Side-chain preferences of a nanobody modelled against a peptidyl-prolyl isomerase

The target was a peptidyl-prolyl cis-trans isomerase, an enzyme that speeds rotation about the peptide bond preceding proline. Its site combined aromatic and aliphatic side chains from strands, loops and a helix with several polar and charged groups.

Target sequence: MALEITEHHTPTDGAEAKNGDTVSVHYTGTLTDGTVFDSSAGRQPISFTLGAGQVIKGWDQGLLGMRIGGKRTLTIGHELAYGEAGFPGAIPPRATLIFDVELVGIN

Starting nanobody sequence: QLQLVESGGGLVQAGGSLRLSCTASGSDNNMGWFRQGPGKEREFVAVITRVNGRAYYVDSVKGRFTISRDNAKNTLYLQMNSLKSEDTAVYYCAAINFYLTGGDFYWGKGTRVTVSS

Computed backbone of the complex, before any changes:
Amino acid sequence: MALEITEHHTPTDGAEAKNGDTVSVHYTGTLTDGTVFDSSAGRQPISFTLGAGQVIKGWDQGLLGMRIGGKRTLTIGHELAYGEAGFPGAIPPRATLIFDVELVGIN
Amino acid sequence: QLQLVESGGGLVQAGGSLRLSCTASGSDNNMGWFRQGPGKEREFVAVITRVNGRAYYVDSVKGRFTISRDNAKNTLYLQMNSLKSEDTAVYYCAAINFYLTGGDFYWGKGTRVTVSS
């Protein structure tokens, strides 16, 4: 299970996010035990170039095709995230990461 | 833009203490310290998370180093006690977001710490 995508809201109008787009998102990341390890809550959305390897692979794959207003849960196997090593103390080795994401901007 | 400026490095005797500072303009992120010793790869030292303020350390510094931050001053600190020669390194401040690949963290320019015997 490398990447599971659950759609919570799927707008039917507007452009779909594609590789090369600058996308803006809100997110909350949790471990499988419910621990929140990162979130944009209380801040502006974050922006990055989709498909450029700036973000973990699960995001580059899991945000494709979203439209503005869309909401997904990305359940990301460690192979598409921080892998065998994790991030000491904060992300366990081989951790599955769960991200709730909302796309709020394209370009 | 996010700017990270480290300070507080210097020469210190083994067993001594130093306090590193990192001024971070314009961001409220997970913040951390990494270090690169002579001939070694950059390694994680400590992080303090944004969402719960919890600190995490590499095993070799637990009990000796303390990470903290002062949000009013936008400043991250690393208190380094009981310093050992193996702590000699360039210390880097980093702003960390756990959706980024490690190469895309925001890095300071580093401050040098030399521990003499």

Residues were numbered sequentially along each chain, without an antibody numbering scheme. Every structure and every verdict on binding came from computation, and none from measurement. Each variant was built on and compared with the baseline, the best design up to that point.

(1) For the F98E variant, binding was expected to be far weaker than the baseline's. Binder Phe98 had lain against target Phe37, Asp38, Tyr82, Phe87, Ala90 and Ile91. The variant could not be placed reliably, but a carboxylate would plausibly suit neither this largely nonpolar pocket nor its acidic Asp38.

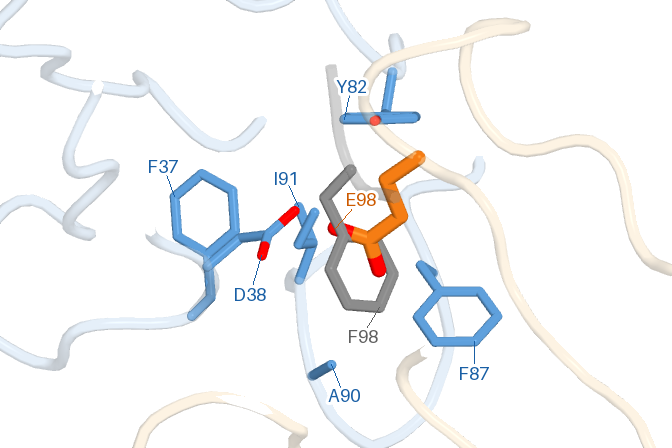
F98E, with the old side chain gray, the new one orange and target residues, including Phe37, Asp38 and Phe87, blue. The close-ups each come from a single predicted structure, whose polar contacts are dashed; the discussion ignores those that don't recur across predictions.

(2) The swaps N97P and T101R tightened the predicted hold and entered the baseline. Binder Arg101 exchanged threonine's backbone hydrogen bond with target Gln54 for bonds to the Gly53 and Val55 backbones and a salt bridge with Asp60. Pro97, like the asparagine before it, only grazed the target. Arginine's reach or proline's stiffness may have helped, but their effects were not separated.

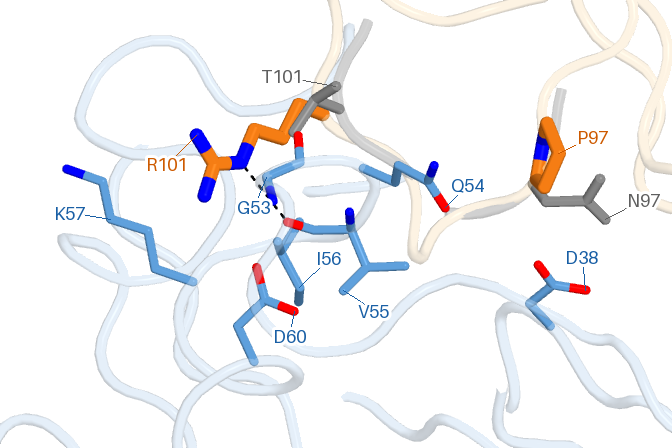
N97P and T101R with target residues including Asp38, Gly53, Val55 and Asp60.

(3) Y99A with L100D was predicted to leave a far poorer binder, with no dependable placement. Binder Tyr99 had contacted target Tyr27, Ile46, Val55 and Trp59, while Leu100 had bonded through its backbone to target Tyr82. Emptying that hydrophobic pocket, adding a charge nearby, or both could have been responsible.

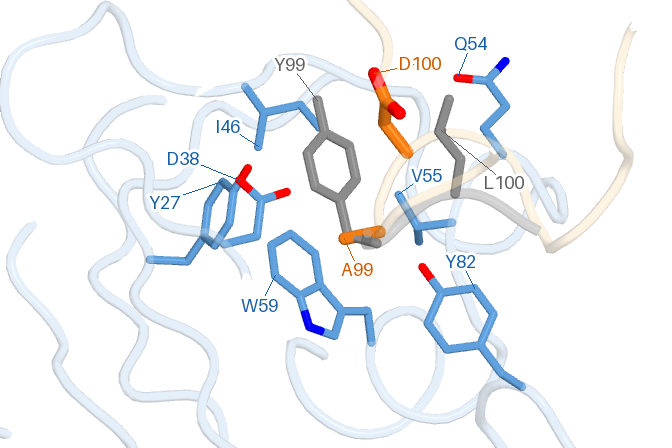
Y99A and L100D with target residues including Tyr27, Trp59 and Tyr82.

(4) For the variant carrying Y56W and Y99R, much weaker binding was expected. Binder Tyr56 had rested on target Gly89 and Ala90, and Tyr99 against target Trp59. No trustworthy complex emerged, so crowding by tryptophan and burial of arginine's charge remained conjectures.

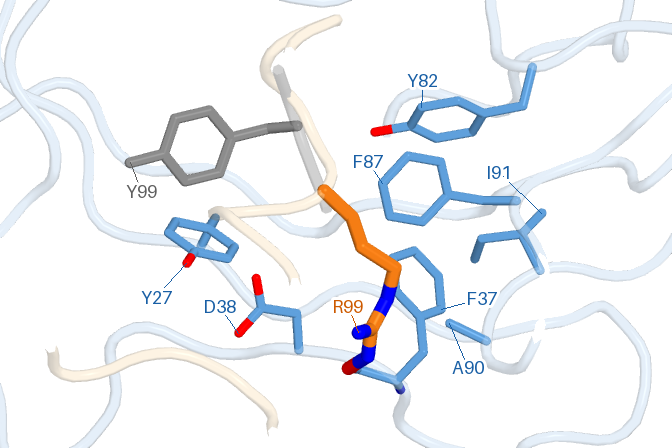
Y99R with target residues including Tyr27, Phe37 and Tyr82.

(5) The computed effect of Y99V with D104Y was a tighter hold, and both swaps were kept. Binder Val99 retained contact with target Tyr27 and Trp59 and the backbone hydrogen bond to Ile56. Binder Tyr104 lay against target Gln54, which aspartate had only brushed. Binder Pro97 and Leu100 gained contact with target Ile46, although Arg101 lost its salt bridge. The loop may have fitted more snugly, but neither swap could be credited alone.

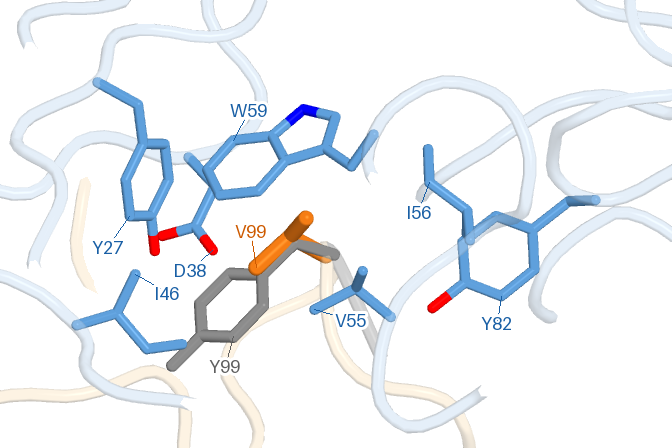
Y99V with target residues including Tyr27, Ile56 and Trp59.

(6) Against the new baseline, F98I was predicted to make a much poorer binder. Isoleucine kept phenylalanine's neighbours and its backbone bonds to target Asp38 and Tyr82, so local contacts did not explain the drop. Elsewhere, binder Asn30 lost its hydrogen bond to target Asp38, and binder Phe44 and Val47 lost contact with target Pro88 and Phe87, respectively. The flat ring may have helped to seat the wider interface.

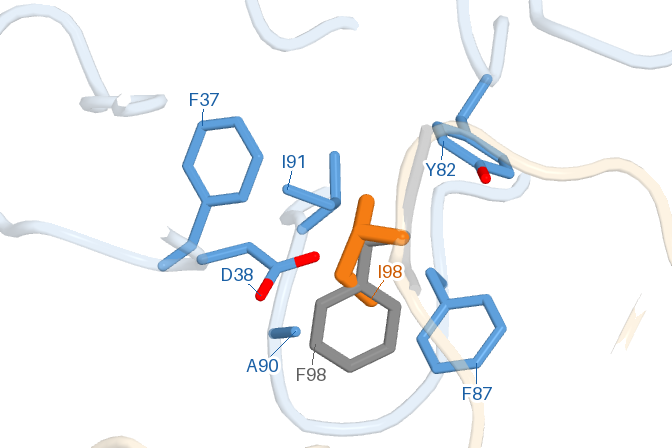
F98I with target residues including Phe37, Tyr82 and Phe87.

(7) With P97S and V99P, expected binding fell far below the baseline's. Binder Ser97 traded nonpolar contact with target Ile46 for a hydrogen bond to Tyr27. Binder Pro99 kept valine's partners and added target Phe99. Losing the rigid ring at binder position 97 was one possible cause, though the pairing left this unresolved.

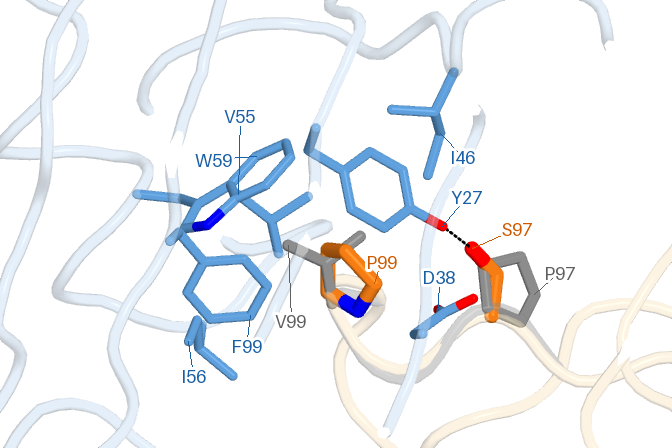
P97S and V99P with target residues including Tyr27, Ile46 and Trp59.

(8) F98M with L100W greatly loosened the modelled hold. Binder Met98 no longer reached target Ile91, and Trp100 merely reproduced leucine's contacts with target Ile46 and Tyr82. Binder Val47 also parted from target Phe87. A flexible chain may have replaced the ring poorly, although tryptophan's bulk could also have contributed.

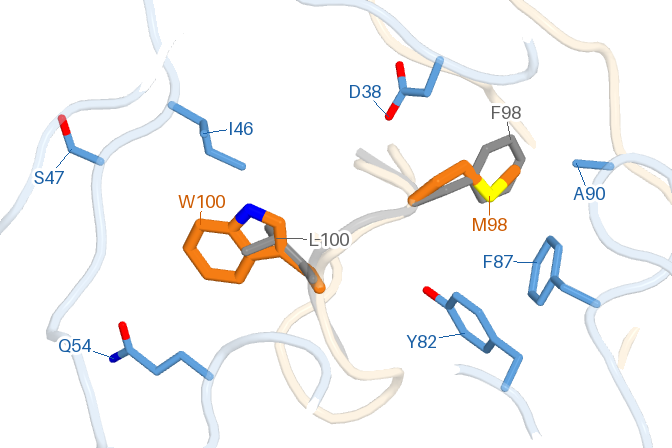
F98M and L100W with target residues including Ile46, Tyr82 and Phe87.

(9) D28E with R101Q was predicted to leave binding essentially unchanged, and the baseline stood. Binder Glu28 kept the backbone bond to target Arg43, while Gln101 kept the one to target Gln54 and still lay against Val55. Reliance on main-chain atoms may explain the tolerance.

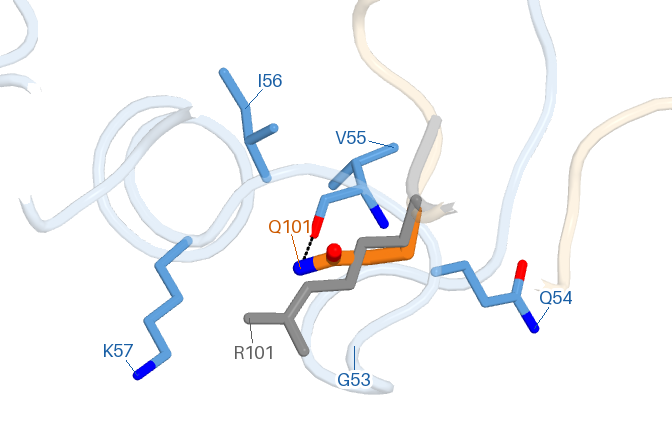
R101Q with target residues including Gly53, Gln54 and Val55.

(10) For N30Y with Y104S, far weaker binding was expected, and the binder's position became uncertain. Binder Asn30 had hydrogen-bonded to target Asp38, and Tyr104 had covered target Gln54. Added bulk at the first position or lost surface at the second could have been costly.

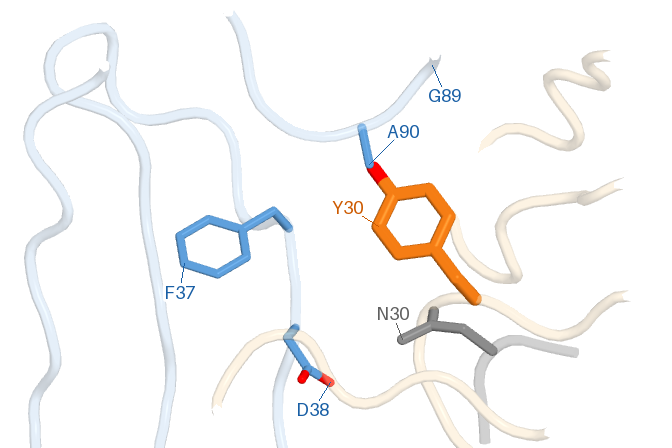
N30Y with target Phe37, Asp38, Gly89 and Ala90.

(11) The predicted effect of Y56I with V99L was a much looser hold. Binder Tyr56 had touched target Gly89, and Val99 had sat against target Tyr27 and Trp59. Without a reliable arrangement, no new contacts could be read. Size alone seemed an unlikely explanation at position 99, which had accommodated tyrosine.

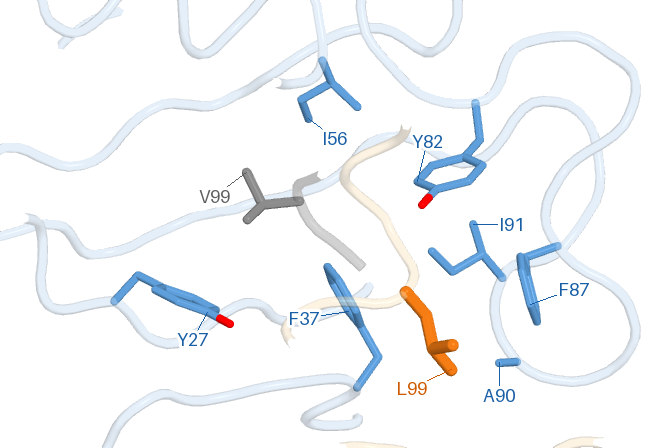
V99L, laid onto the earlier design's pose, with target residues including Tyr27, Ile56 and Tyr82.

(12) T49L was predicted to yield a better binder and was carried forward. Binder Thr49 had made no consistent target contact, and Leu49 only skimmed target Phe37 and Ala90. Binder Val99 gained contact with target Ile46, while some contacts elsewhere disappeared. These shifts did not clearly explain the gain, although leucine may have better suited the nonpolar pocket's edge.

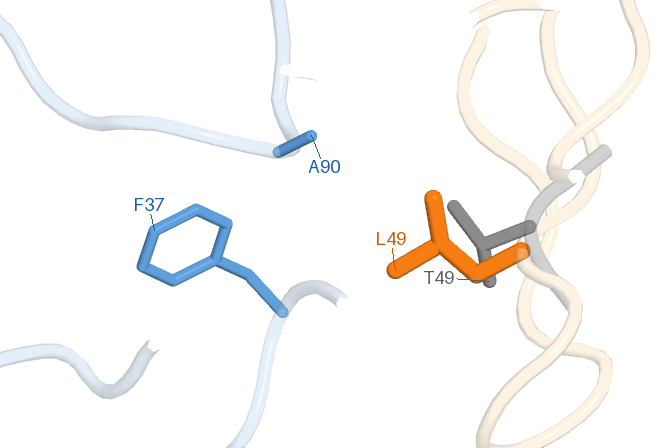
T49L with target Phe37 and Ala90.

(13) For D28T with V99P, expected binding was on par with the baseline's, and neither swap was retained. Binder Thr28 lost the backbone bond to target Arg43, whereas Pro99 preserved valine's contacts and added target Val55. Binder Asn29 gained bonds to target Tyr27 and Asp38 as Asn30 lost its own, perhaps compensating. Proline was thus tolerable at position 99 in this setting.

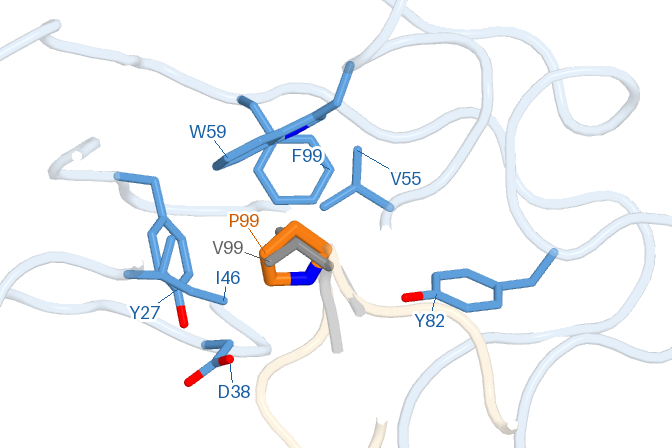
V99P with target residues including Tyr27, Ile46, Val55 and Trp59.

(14) N30D alone made the computed hold far looser. A hydrogen bond to target Asp38 gave way to two neighbouring negative charges, and binder Phe98 and Val99 lost contact with target Ile91 and Ile46, respectively. Because the side chain hardly changed in size, repulsion was the likeliest cause.

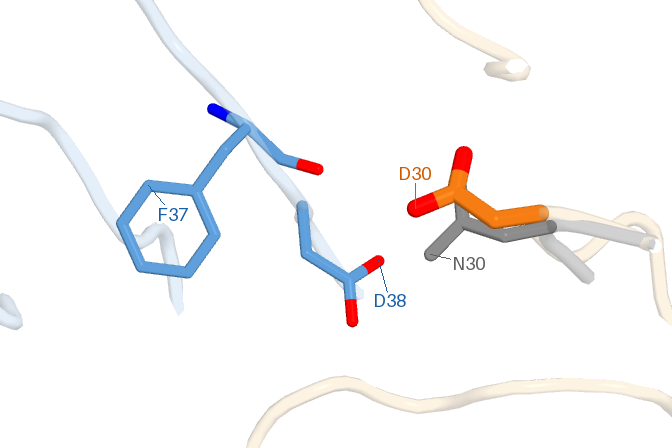
N30D with target Phe37 and Asp38.

(15) Against the baseline, F98V was predicted to leave a far poorer binder. Valine kept the backbone bonds but no longer reached target Phe87 or Ala90. Binder Phe34, Phe44 and Val47 also lost contact with Phe87, suggesting that the ring at position 98 had helped to hold this target loop against the nanobody framework.

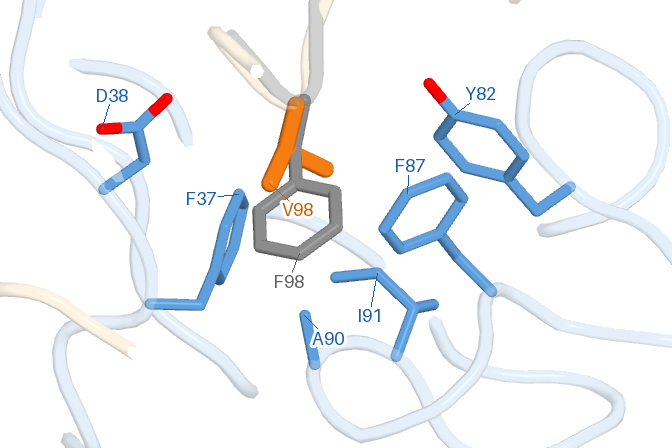
F98V with target residues including Phe37, Phe87 and Ala90.

(16) For L100Y, binding was expected to be weaker than the baseline's. Tyrosine kept contact with target Ile46, reached Val55 and added hydrogen bonds involving Ser47 and Tyr82. However, binder Val99 lost contact with target Tyr27 and Ile46, so the larger residue may have gained its contacts at its neighbour's expense.

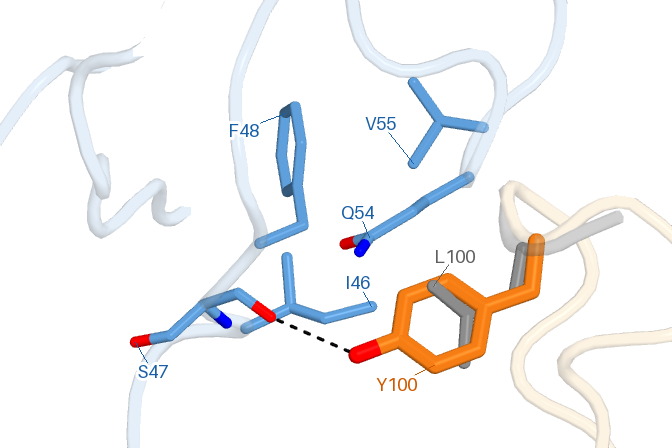
L100Y with target residues including Ile46, Ser47 and Val55.

The best-ranked design was variant 12, which carried T49L, N97P, Y99V, T101R and D104Y. Its interface was modelled with confidence, and its predicted binding far exceeded that of the start.

Final sequence: QLQLVESGGGLVQAGGSLRLSCTASGSDNNMGWFRQGPGKEREFVAVILRVNGRAYYVDSVKGRFTISRDNAKNTLYLQMNSLKSEDTAVYYCAAIPFVLRGGYFYWGKGTRVTVSS

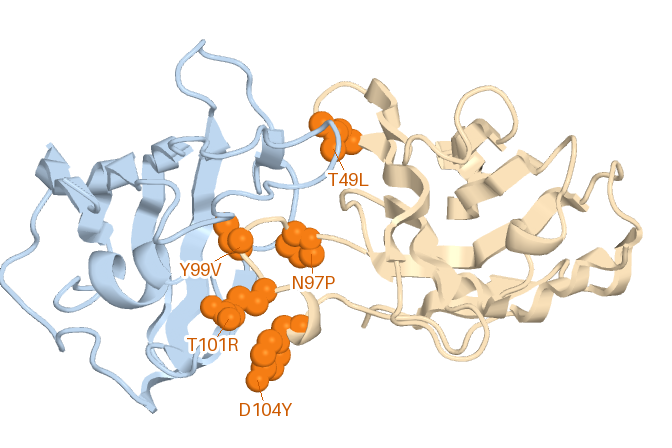
The final complex, with the target pale blue, the binder pale orange and side chains differing from the start as orange spheres.

Overall, the predictions favored a binder that filled two hydrophobic pockets. One took Phe98 among target Phe37, Tyr82, Phe87, Ala90 and Ile91, with binder Leu49 at its edge and nonpolar framework residues around target Phe87. The other, lined by target Tyr27, Ile46 and Trp59, suited a compact nonpolar residue at position 99, such as valine or, in one pairing, proline. Neutral Asn30 was preferred to aspartate beside target Asp38, and Leu100 to tyrosine. Binder Pro97, Val99, Arg101 and Tyr104 were favored only within paired swaps, and position 101 also tolerated glutamine. The clearest things to avoid were an acidic side chain at binder position 30 or 98 and loss of the ring at 98. Alanine, arginine or leucine at 99 and replacement of binder Tyr56 were also disfavored, though only ever tested alongside another swap.